# Shaping a minibinder against a bacterial transcriptional repressor

The starting design is a 65-residue helical minibinder that rests its second and third helices, and the loop between them, against a bacterial transcriptional repressor.

Target sequence: MERSTRQRRAIREAFLEADRPLSPQEVLELAKKRVPSLGLATVYRTLKGLVEEGFLTPVALPGEPPRYERAGRGHHHHFLCRHCGRVYELFGCDLLESALPPGFQAEGHEVTVYGRCPECYSQAG

Starting design: PLAKLIELLRKLLESPYPQYVHDVMMFVADNFDPDSPETKALVARLEEIQAAIKARLEAERRANQ

In silico complex, binder last:
Amino acid sequence: MERSTRQRRAIREAFLEADRPLSPQEVLELAKKRVPSLGLATVYRTLKGLVEEGFLTPVALPGEPPRYERAGRGHHHHFLCRHCGRVYELFGCDLLESALPPGFQAEGHEVTVYGRCPECYSQAG
Amino acid sequence: PLAKLIELLRKLLESPYPQYVHDVMMFVADNFDPDSPETKALVARLEEIQAAIKARLEAERRANQ
């Protein structure tokens, strides 16, 4: 199996296994379990390619480096843990529709929730 | 590609935001050999810069609470 094919597969598998948005550093850490020689520059190049082919979508987070998540996940929002930096997808209720004044038409919205994830909450006490 | 890299680095130095470090990293990964020593050194420096920017932004957030 060619080196570039193994690297791309390991990165794809990192996203399938984690099932959440990942930073390039998180991708590197997960994929190195399968390809120990993987470098960060290769991760960035591969992420660009996976976005171009429609497997991933970039996630913009105010004041943060971007993350990446699998495409086609439907409408959702994001939770950023301020302690560990992990990002999670939030599906469910969207109350913004009921808050619009009569006659206003929303063309989109983005919500980022900040806090402490269960792992960090239990460790912090 | 070198001229574009210099432009991106200048923008980063003038306004050090995490998104701009990410943009430089993407450009480097797309245009340079990821296995060359020069690329590895540049990527390592960019990681250091990203860490410093994040530490500064965190400190500013705490100071404004």

On the binder's helix 2, P18 and Q19 lie against the target's E64–P66 loop, while H22, M25, M26 and A29 surround target Y44. H22 hydrogen-bonds to target Y68, and D30 forms a salt bridge with target K48. The binder's loop reaches target R3, A41 and R45. Its helix 3 meets target L40, A41, P65 and R82.

All structures and outcomes here come from computation, not from an assay. Each candidate is compared with the template, the best design so far. Residues belong to the binder unless marked as the target's.

## Helix 2 and the surface around target Y44

Q: What does M26->W/A29->R/D30->R do?

A: Computed binding goes down sharply, and no reliable pose emerges. The original residues fit against target Y44, R45 and K48. Two arginines plausibly bring repulsion to this positive patch, while removing D30's salt bridge.

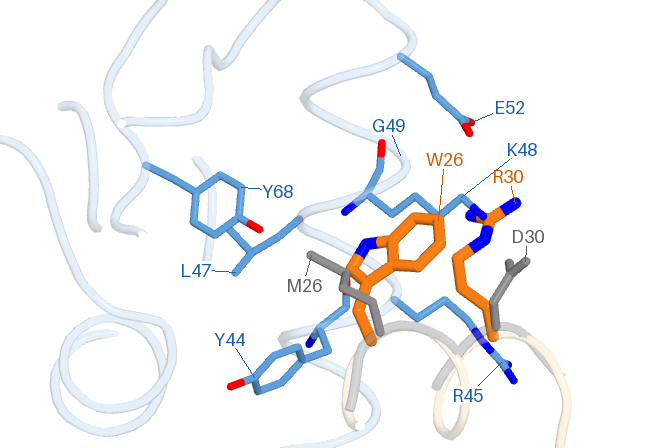
M26->W and D30->R are overlaid on the template's pose near target Y44, R45 and K48, with old side chains gray, new ones orange and target residues blue. In every panel, a dashed line is a polar contact in that particular model; the text goes by what most predictions agree on, which may be fewer bonds.

Q: How does H22->R/M25->L/R61->K fare?

A: The modelled interaction gets much weaker, and the binder cannot be placed with confidence. H22 sat among target Y44, P66 and Y68, where a long, charged arginine may be a poor substitute for a compact ring. M25's contact with target Y44 and R61's with target R82 may also suffer.

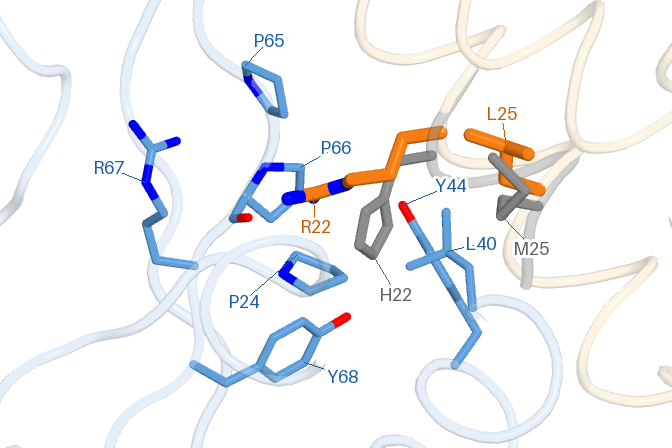
H22->R and M25->L are overlaid on the template's pose beside target Y44, P66 and Y68.

Q: What follows from A29->H/V43->T/Q50->V?

A: Predicted affinity falls steeply, leaving the pose uncertain. A29 lay close against target Y44 and R45, perhaps too close to allow a ring. Threonine also adds polarity where V43 met the nonpolar target L40 and A41.

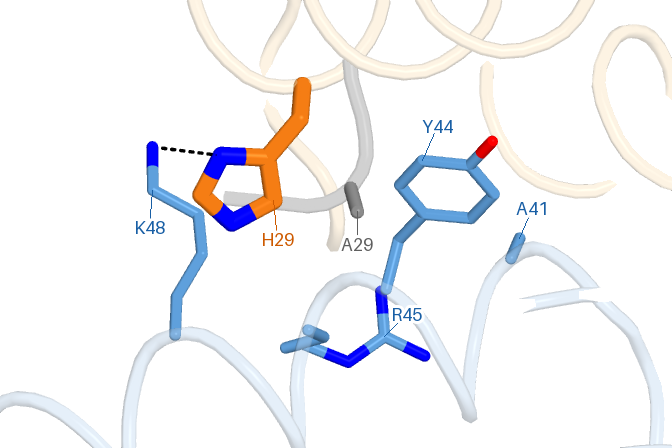
A29->H is shown with target A41, Y44 and R45.

## Helix 3 and the connecting loop

Q: How does D23->Y/Q50->R/I53->K compare?

A: It is far inferior by the score. Positions 23 and 53 make no lasting target contact before or after, and R50 gives up Q50's packing on target P65. New contacts appear with target G63, L40 and T42, but A29 stops packing on target Y44, and D30 on target K48. The binder seems to settle differently, for reasons the contacts leave unclear.

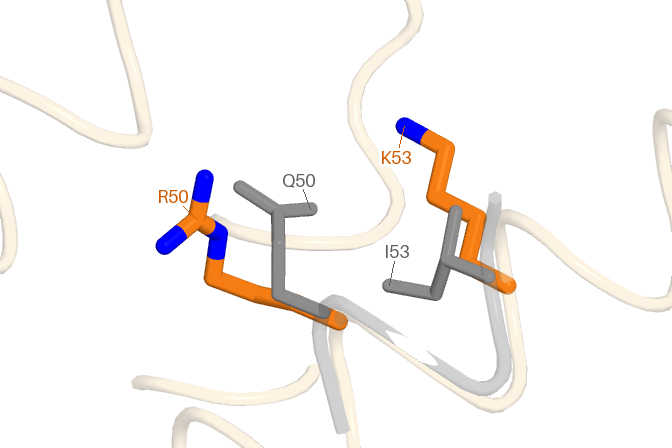
Q50->R and I53->K are shown with the old binder overlaid on the new pose and no target residue near enough to draw.

Q: What happens with Q19->E/A29->T/K54->D?

A: This candidate is expected to be a much weaker binder. The new acids only graze target P66 and P65, and T29 touches target A41 and Y44 but lacks A29's backbone hydrogen bond to target R45. P34, V43 and Q50 each lose a contact too, which the binder's tail reaching target H83 apparently cannot offset.

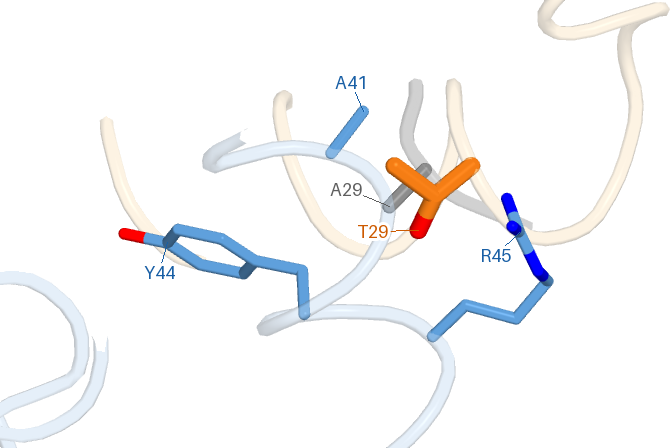
A29->T is shown beside target A41, Y44 and R45.

Q: What does P18->Y/F32->Y/P34->N do?

A: Predicted affinity rises, and this candidate becomes the template. Y18 keeps proline's contacts with target E64 and P65 and extends to target G63, plausibly because a broad ring covers more of that loop. N34 still touches target A41 and now hydrogen-bonds to target R45, while position 32 loses its backbone bond to that arginine. H22 stops packing on target Y68, and Q50 leaves target P65. No single change can be given the credit.

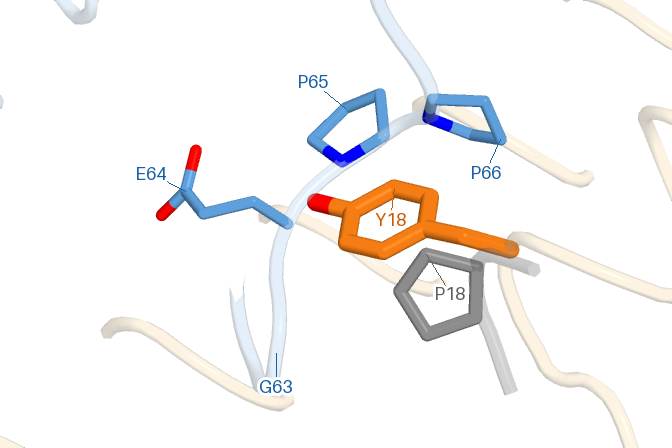
P18->Y is shown against target G63, E64, P65 and P66.

## Contacts with the target's helices and proline loop

Q: How does A29->Y/D30->M/E47->K fare?

A: The modelled interaction gets far weaker, with no dependable pose. Tyrosine probably crowds the space A29 occupies among target A41, Y44 and R45. Methionine cannot form a salt bridge with target K48, and the charge beside target L40 is reversed.

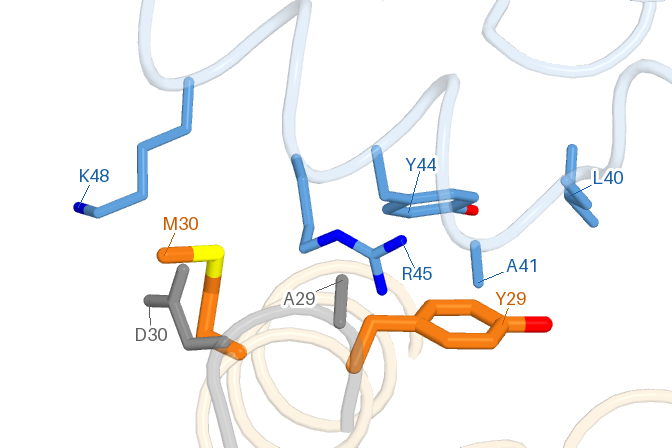
A29->Y and D30->M are shown near target Y44, R45 and K48.

Q: What comes of Y18->I/V43->K/Q50->V?

A: Computed binding goes down a long way, and the placement is unresolved. Isoleucine lacks the flat ring that covered target G63–P65, and lysine brings a charge where V43 met the greasy target L40. Either could matter, whereas Q50 only brushed target Q25.

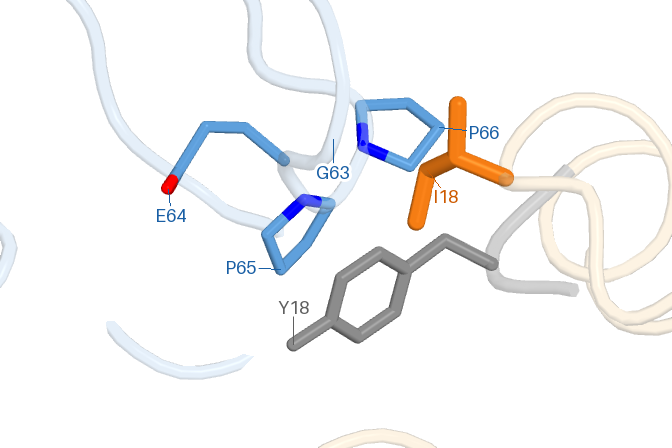
Y18->I is overlaid on the template's pose at target G63–P66.

Q: What is the effect of H22->V/M26->A/T39->V?

A: Predicted affinity falls heavily, and no convincing complex forms. Valine cannot make H22's hydrogen bond to target Y68, and alanine is probably too short to span target Y44 and K48 as M26 did. T39 had scarcely any contact with target A41.

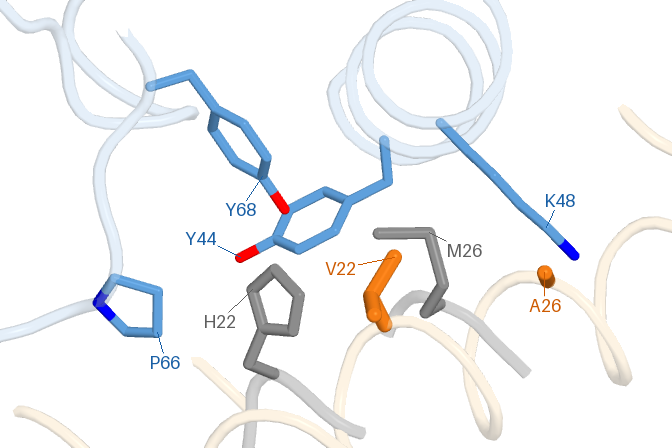
H22->V and M26->A are overlaid on the template's pose near target Y44, K48 and Y68.

Q: How does H22->W/N34->S/Q50->K compare?

A: By the score it is greatly inferior, and its pose is in doubt. Tryptophan may be too bulky for H22's place between target Y44 and P66. Serine may fall short of target R45, which N34 reached.

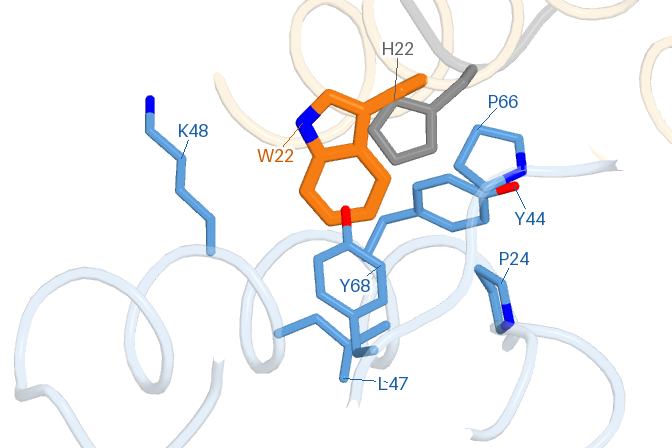
H22->W is overlaid on the template's pose among target Y44, P66 and Y68.

Q: What happens with Y18->F/D30->E/E47->L?

A: The modelled interaction gets stronger, so these changes pass into the template. F18 covers the same target G63–P65 stretch, suggesting that the hydroxyl is dispensable. E30 preserves the salt bridge to target K48. L47 keeps the contact with target L40, now pairing two nonpolar side chains, and adds target Q25. That is an appealing explanation, but leucine is not tested alone.

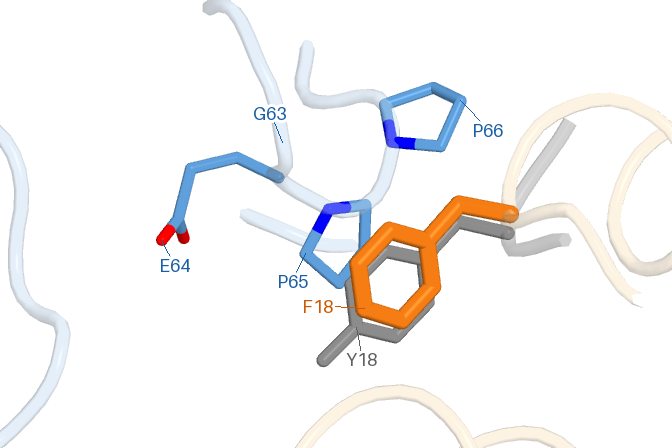
Y18->F is shown against target G63–P66.

## The interface around target E64 and R82

Q: What does F18->E/L57->M/R61->L do?

A: Computed binding goes down markedly. E18 packs only on target P65 and brings its negative charge near target E64. M57 loses L57's contact with target G63. L61 hardly reaches target R82, so removing the like-charge pairing there also sacrifices packing.

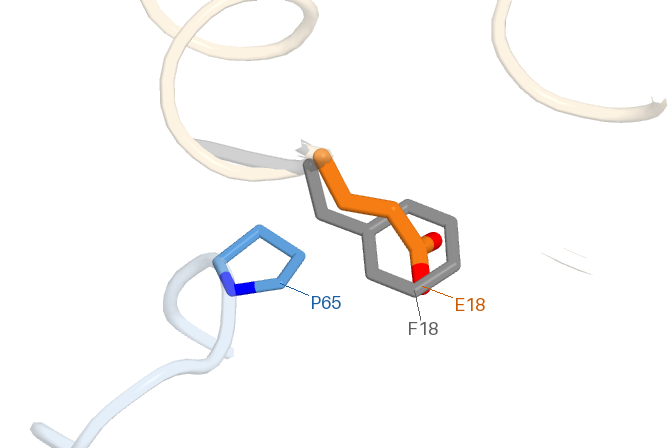
F18->E is shown beside target P65, with the old binder overlaid on the new pose.

Q: How does F18->K/N34->Q/R61->Q fare?

A: A far weaker binder is expected, with no trustworthy pose. Lysine might seem a good partner for target E64, but it lacks the ring that lay across that loop. The changes beside target R45 and R82 may contribute as well.

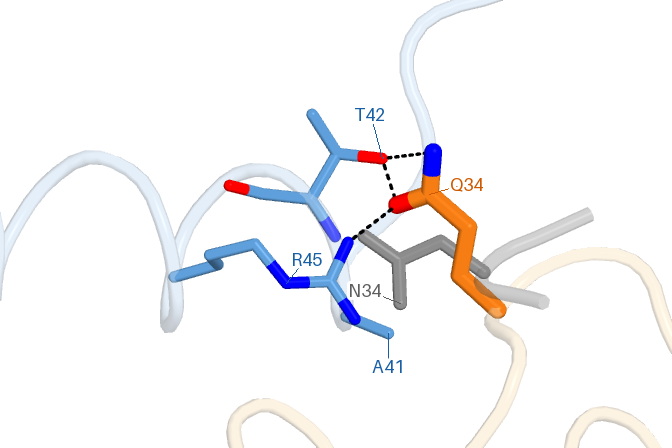
N34->Q is shown near target A41, T42 and R45.

## The interface from target L40 to Y68

Q: What follows from H22->I/L47->V/Q50->F?

A: Predicted affinity falls drastically, and the binder finds no settled position. The new side chains cannot make H22's hydrogen bond to target Y68 or the one Q50 makes to target Q25 in this template. Valine also has less reach than L47 toward target Q25 and L40.

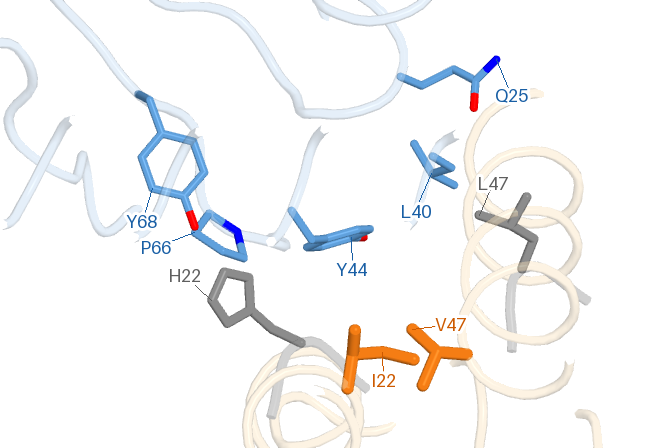
H22->I and L47->V are shown with target Q25, L40, Y44 and Y68.

Q: How does F18->S/H22->Y/M26->Y compare?

A: It is much inferior by the score, without a credible pose. Serine offers little surface to the target's proline loop, while two tyrosines may overfill the space that H22 and M26 occupied around target Y44.

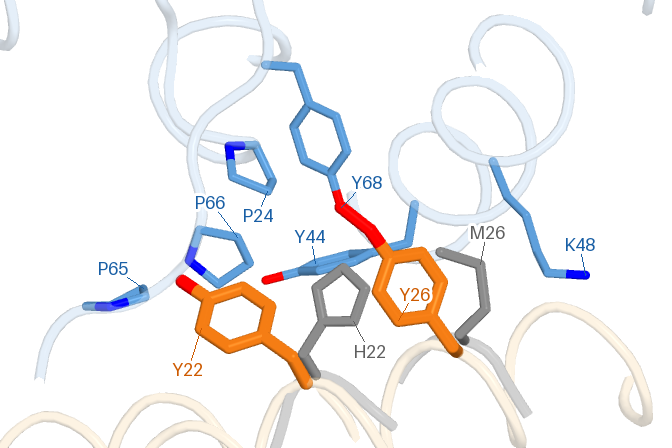
H22->Y and M26->Y are shown near target Y44, K48 and Y68.

Q: What comes of F18->S/Q19->A/E30->Q?

A: The modelled interaction gets substantially weaker. S18 touches only target P65, A19 loses a marginal contact with target P66, and L57 leaves target G63. Q30 packs on target R45 and K48 but forms no salt bridge, suggesting that contact alone does not replace the charge.

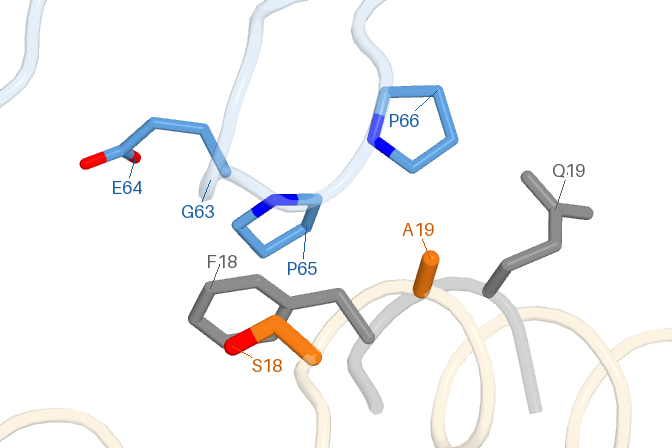
F18->S and Q19->A are shown beside target G63–P66.

Q: What is the effect of F18->Y/M26->L/L47->R?

A: Computed binding goes down sharply, and the pose is unreliable. Y18 served in an earlier template, so the other changes are likelier causes. Branched leucine may fit target Y44 and K48 less well than flexible methionine, and arginine puts a positive charge beside target L40.

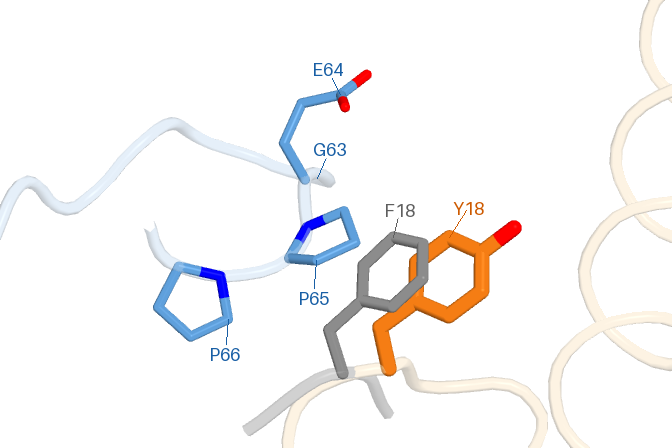
F18->Y is shown with target G63–P66.

Q: What happens with Q19->F/N34->Q/L47->I?

A: Predicted affinity falls considerably. Q34 gains hydrogen bonds to target T42 but loses N34's bond to target R45, which A29's backbone now engages. F19 makes no lasting contact, and I47 keeps only target L40. A29 also leaves target Y44, and Q50 loses its bond to target Q25. The new hydrogen bonds apparently do not repay these losses.

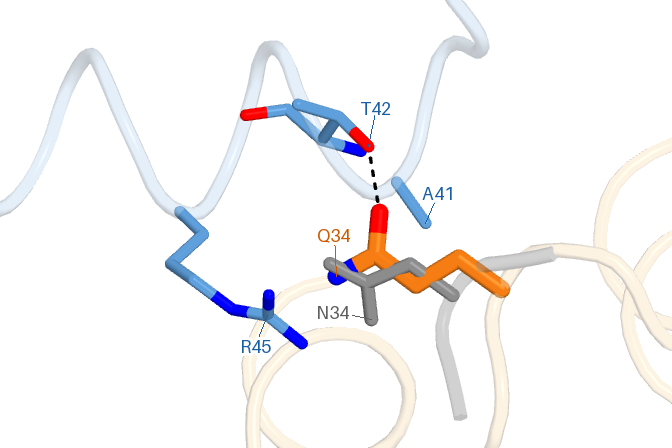
N34->Q is shown with target A41, T42 and R45.

## What the target wants from a binder

The best design carries P18->F/D30->E/F32->Y/P34->N/E47->L. It has a confidently modelled interface and is predicted to bind far more strongly than the starting design.

Final design: PLAKLIELLRKLLESPYFQYVHDVMMFVAENYDNDSPETKALVARLLEIQAAIKARLEAERRANQ

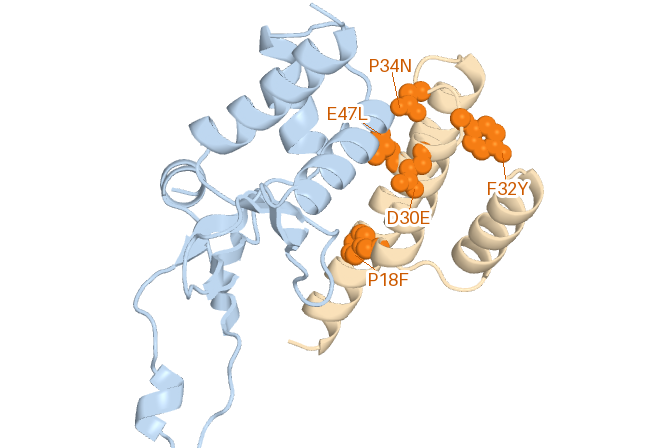
The final complex shows the target in pale blue and the binder in pale orange, with side chains that differ from the start as orange spheres.

Because changes always come in groups, preferences at individual positions are inferences. The predictions favor an aromatic ring at 18 over target G63–P65, with L57 also touching target G63. Around target Y44, they favor methionines at 25 and 26, a small alanine at 29, and histidine at 22 hydrogen-bonding to target Y68.

The target's positive residues suit acidic or polar partners: an acid at 30 for target K48, D35 for target R3 and N34 for target R45. Beside target L40, the predictions favor nonpolar V43 and L47, with Q50 bonding to target Q25.

They argue against replacing H22 or M26, enlarging A29, removing the acid at 30, putting small or charged side chains at 18, and placing positive charge beside target L40 or K48.